Q: How does a nanobody hold on to a surface that mixes aromatic rings, charged side chains and exposed backbone, each needing a different kind of partner? The target is a head decoration protein from a Neisseriales bacterium.

Target sequence: MEVKMPNVFKDEYQNYDNLLTEATVKYTTGTETLQKGNKLKRGAVLGYISGTDKVTLVNKGATDTSKSVYCILATDIDATDKDMVVPVYYSGGFNTRNLTFGGNDTYKDHKLSARLVSIFFNSIPRG

Starting nanobody: QVQLVESGGGVVQTGDSLMLSCTVSGHTSNIDWYGWFRQTPRKQREFVAAIWDINGEKIYGNSVKGRFTVSRDNAKNMVYLRMNSLKPEDTAVYFCAVTLPSYYGGYLDFGTMYWGQGTQVTVSS

Co-folded model of the target and the binder:
């Protein structure tokens, strides 16, 4: 006869699951150098340019590593004329309605690469 | 609504120190970060420094790192910028900024950035 685990453990886990769900996506932050030529608003999704120490607006059509999500811009910034140090999120959960991407990209083009770096998109429709 | 009022600007000499203050008032729950930016005529607004609300981490632009310090007083809803070893190239209008994220469905939804009116800092040679 197989021993059933008591429902008490499930209920206890469900209570912690509610707390963990709100806290399971940690928001980690830092600083990156935004490459010259970018004029962006907070919520711009950024890729890392391999072989550099810089980030740029993510674009699925890029031929380098900046085709994949690395971080999300935390400030409006105009780096048209020079590289600029900017605050970023490295991880967390983000609603998609104020995210921006390069070219004609959408969050659907990038949600896999974002998840691989602990950035989670949610597309809850606005009411 | 959030309102920001900067103070502490003025005219100083190369090598001097100056402290800017910013009072943040209004609906201030869930501020993401407190920041300082600066702008000279005909140039884009430049990031200077910020302090993240969630973890207190301080970040600085390359041109001010080691000379400027950002700090805050949560009880008074104030943010400060201490500027040491000032140079003529630090001459600018300095703006305080905050960001107000909201949460929708348990996920961060990026909100509006709010800006103060700015305070002039002039560093004489």
């Amino acid at each position: 006869m197989e021993v059933k685990m008591p429902n008490v453990f499930k209920d206890e886990y469900q209570n912690y699951d509610n707390l963990l769900t709100e806290a399971t996506v940690k928001y980690t932050t830092g600083t990156e150098t935004l490459q010259k030529g970018n004029k962006l608003k907070r919520g711009a999704v950024l890729g890392y340019i391999s072989g550099t120490d810089k980030v740029t607006l993510v674009n699925k059509g890029a031929t380098d590593t900046s085709k994949s999500v690395y971080c999300i811009l935390a400030t409006d910034i105009d780096a048209t004329d020079k590289d600029m140090v900017v605050p970023v999120y490295y991880s967390g959960g983000f609603n998609t309605r104020n995210l921006t991407f390069g070219g004609n990209d959408t969050y659907k083009d990038h949600k896999l690469s974002a998840r691989l770096v602990s950035i989670f998109f949610n597309s809850i429709p606005r009411g | 609504q959030v309102q920001l009022v900067e103070s502490g600007g003025g005219v100083v000499q190369t090598g001097d120190s100056l402290m800017l203050s910013c009072t943040v008032s209004g609906h201030t729950s869930n501020i993401d970060w407190y920041g300082w930016f600066r702008q000279t005529p005909r140039k884009q607004r430049e990031f200077v420094a910020a302090i993240w609300d969630i973890n207190g981490e301080k970040i600085y632009g390359n041109s001010v790192k080691g000379r400027f310090t950002v700090s805050r007083d949560n009880a008074k809803n104030m943010v400060y910028l201490r500027m040491n070893s000032l140079k003529p190239e630090d001459t600018a209008v300095y703006f305080c900024a905050v960001t107000l994220p909201s949460y929708y469905g348990g996920y961060l939804d990026f909100g509006t950035m709010y800006w103060g009116q700015g305070t002039q800092v002039t560093v004489s040679s």

A: At the start, CDR3 lies across target Tyr27, Arg42 and Phe94, CDR1 forms a salt bridge to that arginine, and CDR2 and the framework cover the area around target Pro87. Numbering is sequential along each chain, with no antibody scheme. All structures and binding outcomes here are computational estimates, and none has been measured. Each variant is compared with the parent sequence, the best design so far.

Q: If N55D + Y107K + F110V were made, would you predict a stronger or weaker binder?

A: Much weaker, by prediction. Binder Phe110 fills a pocket lined by target Arg42, Gly43, Ile72, Tyr89, Phe94 and Leu99, and valine no longer reaches Ile72, Tyr89 or Leu99. Lys107 loses target Phe94 and Phe120, and Asp55 loses a hydrogen bond to target Thr29. Reduced aromatic packing is a plausible cause, though no mutation is isolated.

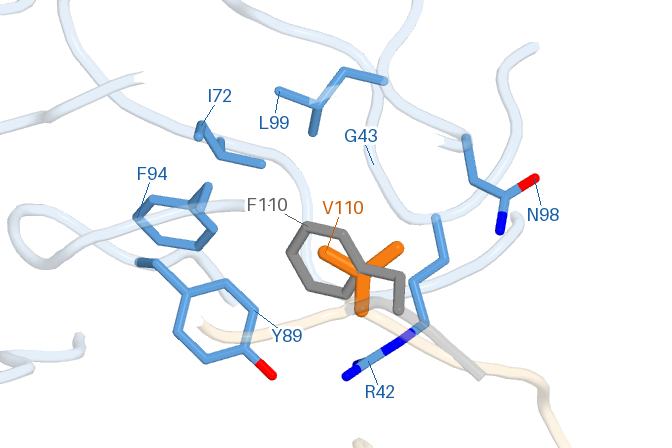
F110V, with the old side chain gray, the new one orange and target residues, including Ile72, Tyr89 and Phe94, blue. In every panel, a dashed line is a polar contact in that particular model; the description keeps to bonds found in a majority of the models.

Q: Does M113I favour or disfavour binding?

A: It is predicted to disfavour binding strongly. Isoleucine still touches target Thr75 and Asp76, but hydrogen bonds to target Thr29 and Arg42 disappear elsewhere. Branching near the backbone may fit less well than flexible methionine, although the local contacts don't explain so large a loss.

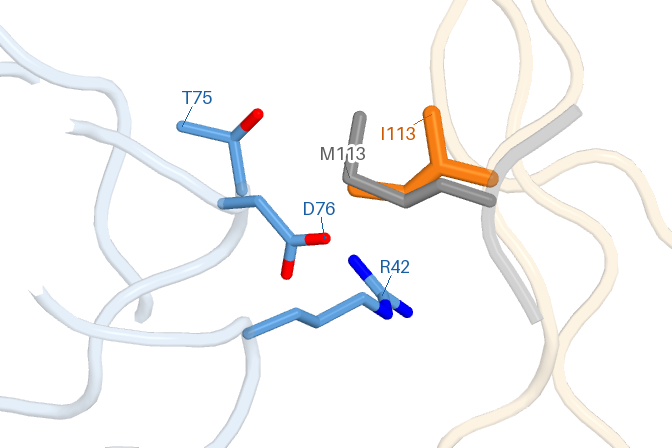
M113I beside target Arg42, Thr75 and Asp76.

Q: How does binding shift, if at all, with W33Y + Y103A + F110Q?

A: Predicted binding shifts far downward. Tyr33 keeps the hydrogen bond to the backbone of target Ala74, but Ala103 loses target Tyr27. Polar Gln110 gives up target Ile72, Tyr89 and Leu99, which may account for part of the drop.

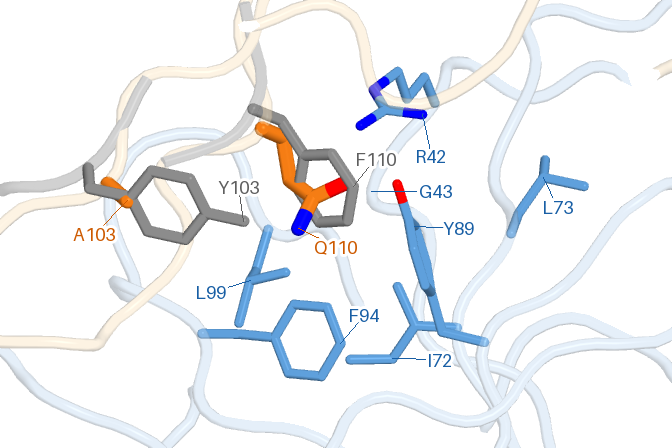
F110Q and Y103A, with target residues including Ile72, Tyr89 and Phe94.

Q: What would you expect T99W to do to binding strength?

A: Probably weaken it greatly. Binder Thr99 rests against target Arg42 and hydrogen-bonds to it. With tryptophan, the nanobody cannot be placed reliably, which suggests too little room for a large ring.

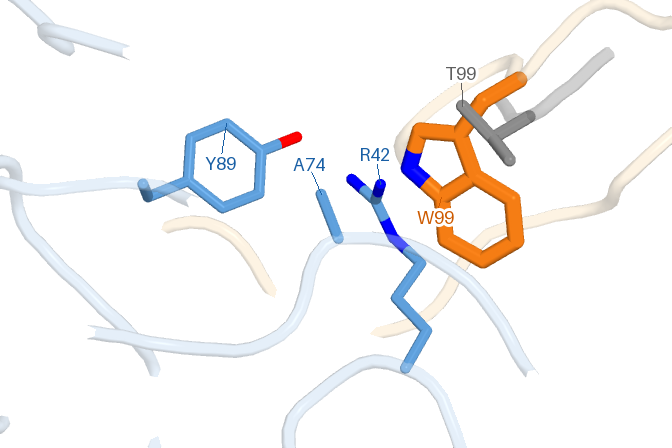
T99W near target Arg42, Ala74 and Tyr89.

Q: Would I54W + T99V + Y103D make a stronger or weaker binder?

A: A far weaker one is predicted. Trp54 makes fuller contact with target Tyr27, while Asp103 leaves that ring. Val99 lacks the hydroxyl that bonds to target Arg42, and hydrogen bonds to target Thr29 and Asn95 also go. The separate contributions are unresolved.

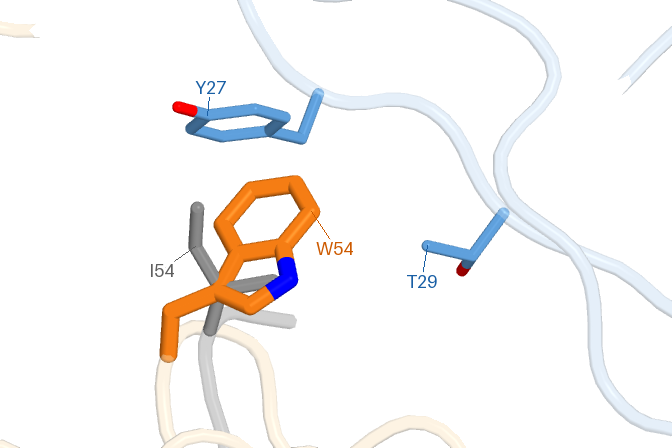
I54W beside target Tyr27 and Thr29.

Q: Is G105D favourable or unfavourable for binding?

A: Neither, as modelled. Binder Gly105 has no lasting target contact, and aspartate only grazes target Asn122. Binder Tyr103 comes away from target Tyr27 at no evident cost, hinting that this contact is dispensable. The parent sequence remains the starting design.

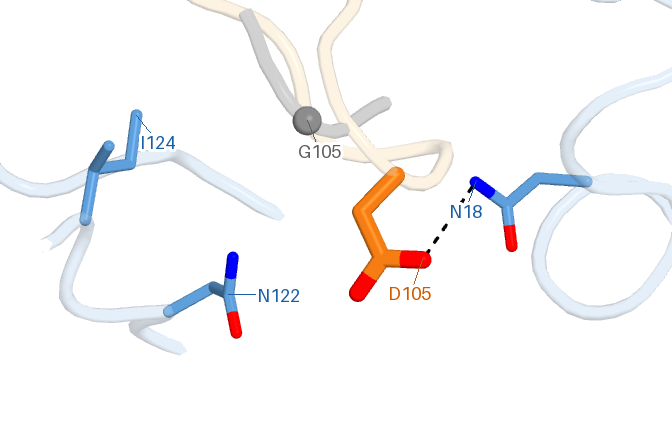
G105D with target Asn18, Asn122 and Ile124.

Q: Which way, if any, does binding move with D32M + G111D + M113Y?

A: Sharply downward in the prediction, with no dependable bound arrangement. Methionine cannot reproduce the salt bridge from binder Asp32 to target Arg42, and the other mutations add bulk near target Arg42 and Thr75. Any of these could contribute.

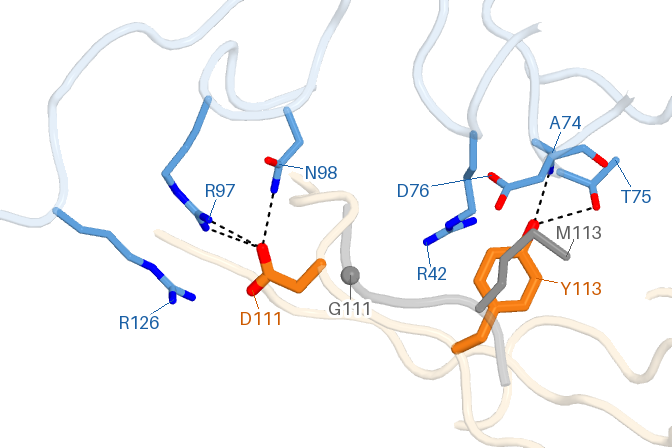
M113Y and G111D, with target residues including Arg42, Thr75 and Asp76.

Q: What should G111L do to the strength of binding?

A: Probably weaken it a great deal. Leucine, like glycine, only brushes target Arg42, while hydrogen bonds to target Thr29, Arg42 and Asn98 are lost elsewhere. The loop may need glycine's small size or backbone freedom.

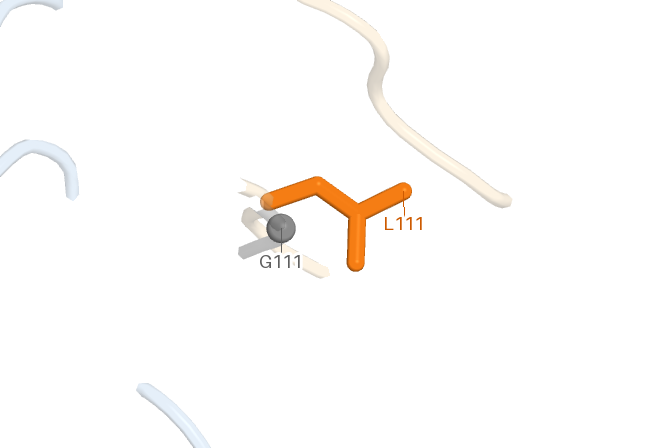
G111L, with no target residue close enough to be drawn.

Q: With L108D, would you call the result stronger or weaker?

A: Much weaker in the model, which finds no trustworthy placement. Binder Leu108 lies among target Tyr27, Tyr89 and Phe94, its backbone paired with that of target Gly93 and Asn95. Burying a carboxylate among those rings probably costs too much lost hydration.

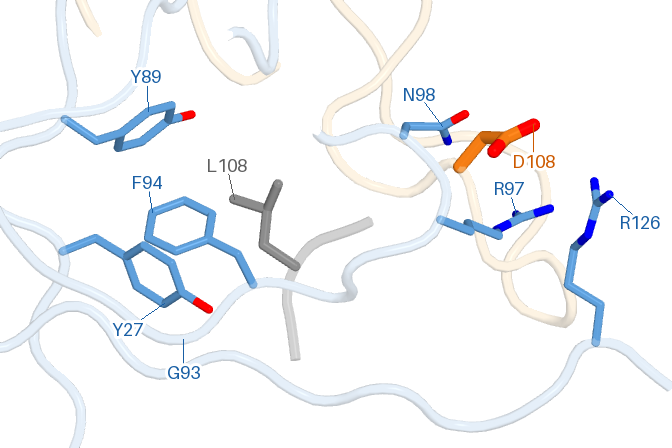
L108D laid onto the parent sequence's pose, with target residues including Tyr27, Tyr89 and Phe94.

Q: Does W33M + L108Y + M113D work for or against binding?

A: Heavily against, by prediction. Tyr108 adds hydrogen bonds to target Arg42 and Tyr89, and Asp113 trades target Thr75 and Asp76 for a salt bridge to Arg42. But binder Asp32 loses its own bridge to that arginine, and Met33 loses target Ala74 and Thr75. The new polar contacts may come at the expense of more useful ones.

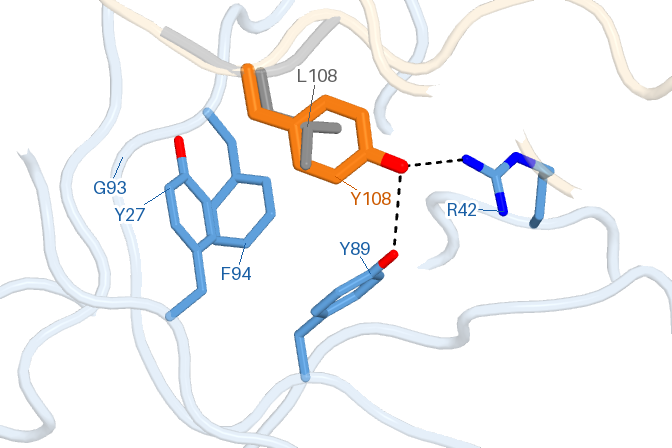
L108Y among target Tyr27, Arg42, Tyr89, Gly93 and Phe94.

Q: How does binding shift, if at all, with W52F + Y103L + L108S?

A: Predicted binding shifts upward, and this becomes the parent sequence. Phe52 keeps most of tryptophan's contacts, including target Pro87 and Tyr89, while Leu103 only skims target Tyr27. Ser108 loses target Tyr89 but preserves the backbone pairing, so a small neutral residue seems sufficient there. Binder Asn55 gains a hydrogen bond to the backbone of target Tyr27, and binder Thr99 loses its bond to target Arg42. No single mutation can take the credit.

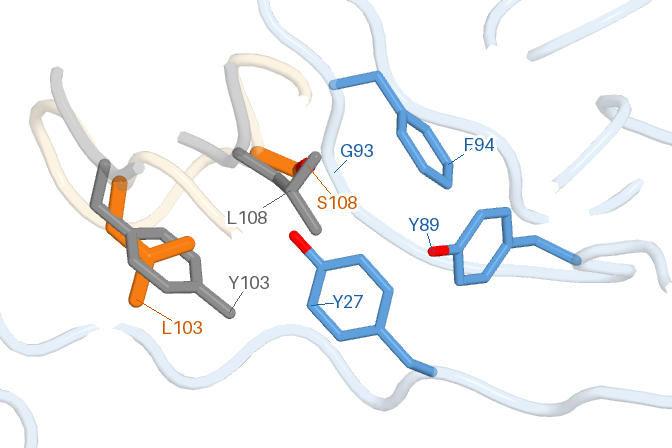
L108S and Y103L with target Tyr27, Tyr89, Gly93 and Phe94.

Q: What would you expect from T99A + Y104S + M113E?

A: Probably no change in binding, so the parent sequence stays. Ala99 still touches target Arg42. Ser104 exchanges packing against target Ile124 and Arg126 for a backbone hydrogen bond to target Asn95. Glu113 hydrogen-bonds to target Thr75 and the Asp76 backbone, but sits near Asp76's negative charge, so gains and costs may cancel.

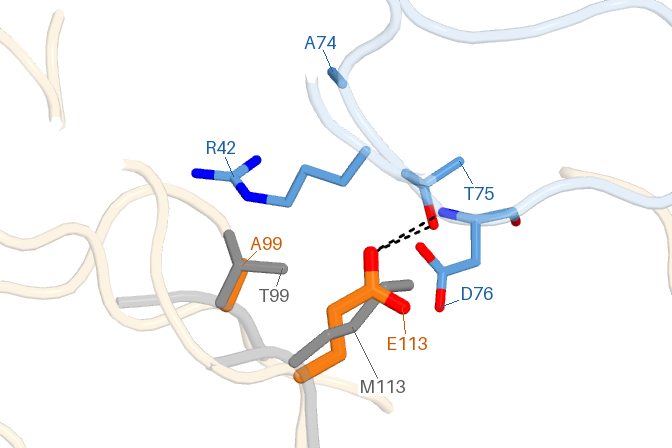
M113E and T99A with target Arg42, Ala74, Thr75 and Asp76.

Q: Would E57N + Y104S + M113E bind more strongly or more weakly?

A: More weakly, as computed. Asn57 adds a hydrogen bond to the backbone of target Thr29, but Ser104 has no stable partner and Glu113 again approaches target Asp76. Binder Tyr107 also loses target Gly93, Phe94 and Asn95, which may matter more than the added bond.

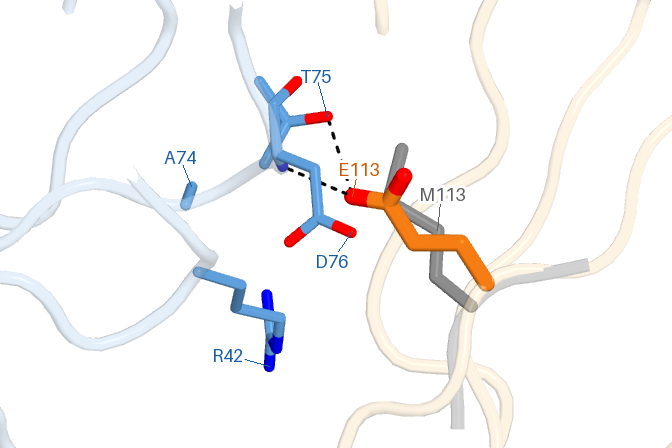
M113E beside target Arg42, Ala74, Thr75 and Asp76.

Q: Does F110Q alone favour or disfavour binding?

A: It disfavours predicted binding. Glutamine makes no lasting contact in the pocket that phenylalanine fills, the nanobody shifts, and binder Tyr107 loses target Gly93, Phe94 and Asn95. This suggests that the ring anchors the neighbouring loop as well.

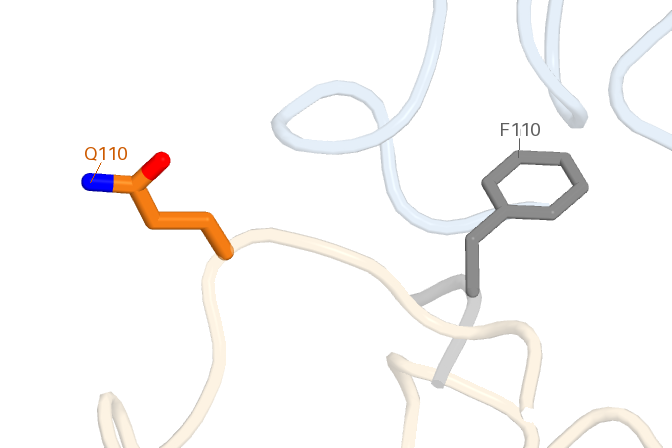
F110Q, with the old binder laid onto the new pose and no target residue close enough to be drawn.

Q: Does binding shift with T99A by itself?

A: It shifts upward in the prediction, and T99A joins the parent sequence. Threonine's hydrogen bond to target Arg42 is already absent, and alanine retains the packing. Binder Asp32 now also rests against that arginine, and the backbone of binder Phe110 regains a bond to target Asn98. A smaller residue may let its neighbours settle. By inference, Y104S + M113E offsets this benefit in the earlier combination.

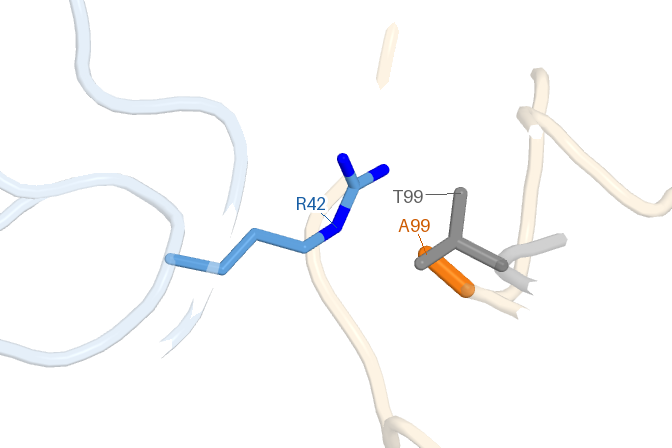
T99A beside target Arg42.

Q: What is M113T likely to do to binding strength?

A: Probably weaken it greatly. Threonine makes hydrogen bonds to target Thr75 and Asp76, but loses methionine's packing against target Arg42 and Thr75, and the nanobody changes position. As with isoleucine, a shorter, branched side chain seems a poor substitute.

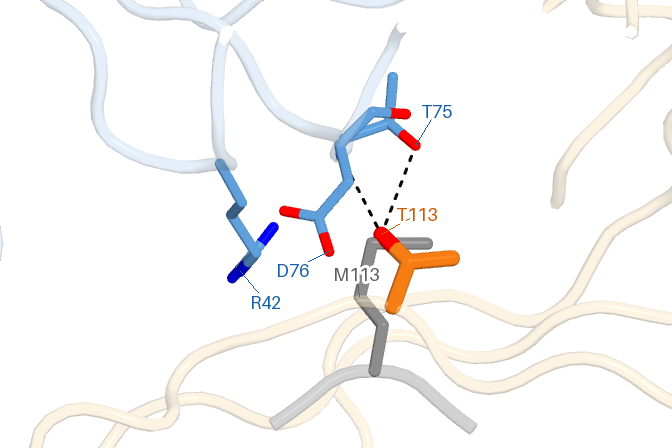
M113T with target Arg42, Thr75 and Asp76.

Q: If P101I + D109T were made, would the binder be stronger or weaker?

A: Stronger, by prediction, and both mutations enter the parent sequence. Thr109 replaces a salt bridge to target Arg97 with packing against it, and hydrogen-bonds to target Asn95. Ile101, like proline, hardly meets target Arg42, but the backbone of neighbouring Leu100 gains a bond to it, and binder Tyr107 gains contact with target Phe120. The loop may sit better, through either mutation or both.

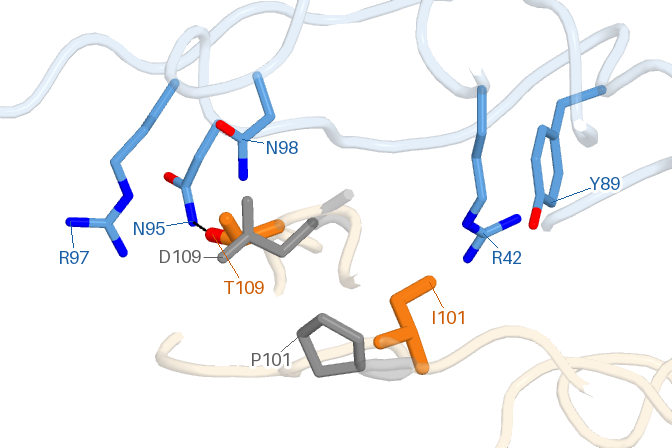
D109T and P101I, with target residues including Arg42, Asn95 and Arg97.

Q: Does L100I help or hinder binding?

A: It is predicted to do neither, and is not carried forward. Both residues bond to target Arg42 through their backbone, which probably explains why the swap matters little.

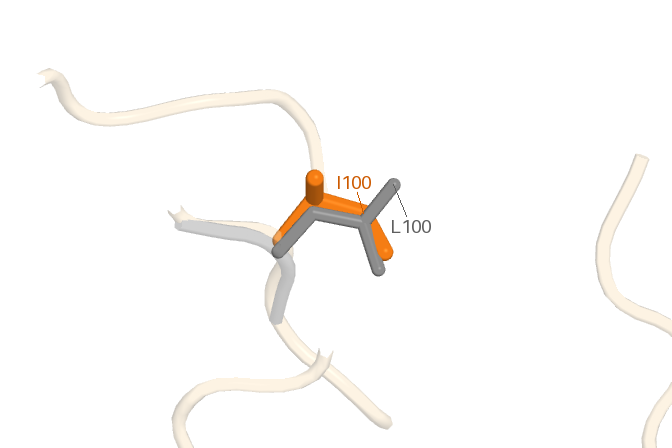
L100I, with no target residue near enough to be drawn.

Q: Which design comes out best overall?

A: The one carrying W52F + T99A + P101I + Y103L + L108S + D109T. It is predicted to bind far better than the start, with a confidently modelled interface.

Its sequence: QVQLVESGGGVVQTGDSLMLSCTVSGHTSNIDWYGWFRQTPRKQREFVAAIFDINGEKIYGNSVKGRFTVSRDNAKNMVYLRMNSLKPEDTAVYFCAVALISLYGGYSTFGTMYWGQGTQVTVSS

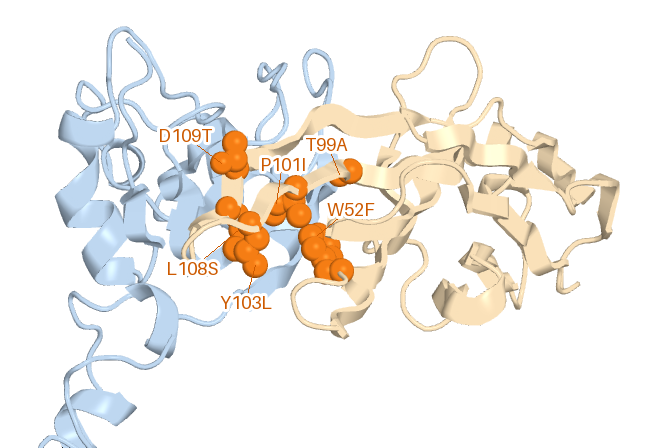
The whole final complex, with the target pale blue, the binder pale orange and the side chains that differ from the start as orange spheres.

Q: What does this target want from a binder?

A: The predictions favour phenylalanine at binder position 110, in the pocket around target Ile72, Tyr89 and Phe94, and flexible methionine at 113, against target Thr75 and Asp76. Near target Arg42 they favour small residues, alanine at 99 and glycine at 111. Single mutations support each of these choices.

The evidence elsewhere comes mostly from combined mutations and is less certain. The best model keeps binder Asp32 for the salt bridge to target Arg42, Trp33 against target Ala74 and Thr75, and aromatic rings at 52 and 107 for packing. It pairs with the target backbone through a small neutral serine at 108, and reaches target Asn95 with threonine at 109.

The predictions disfavour bulk at binder positions 99 and 111, aspartate at 108, glutamine in place of the ring at 110, and isoleucine or threonine at 113. Extra hydrogen bonds appear to be worth little when they disturb the packing already in place.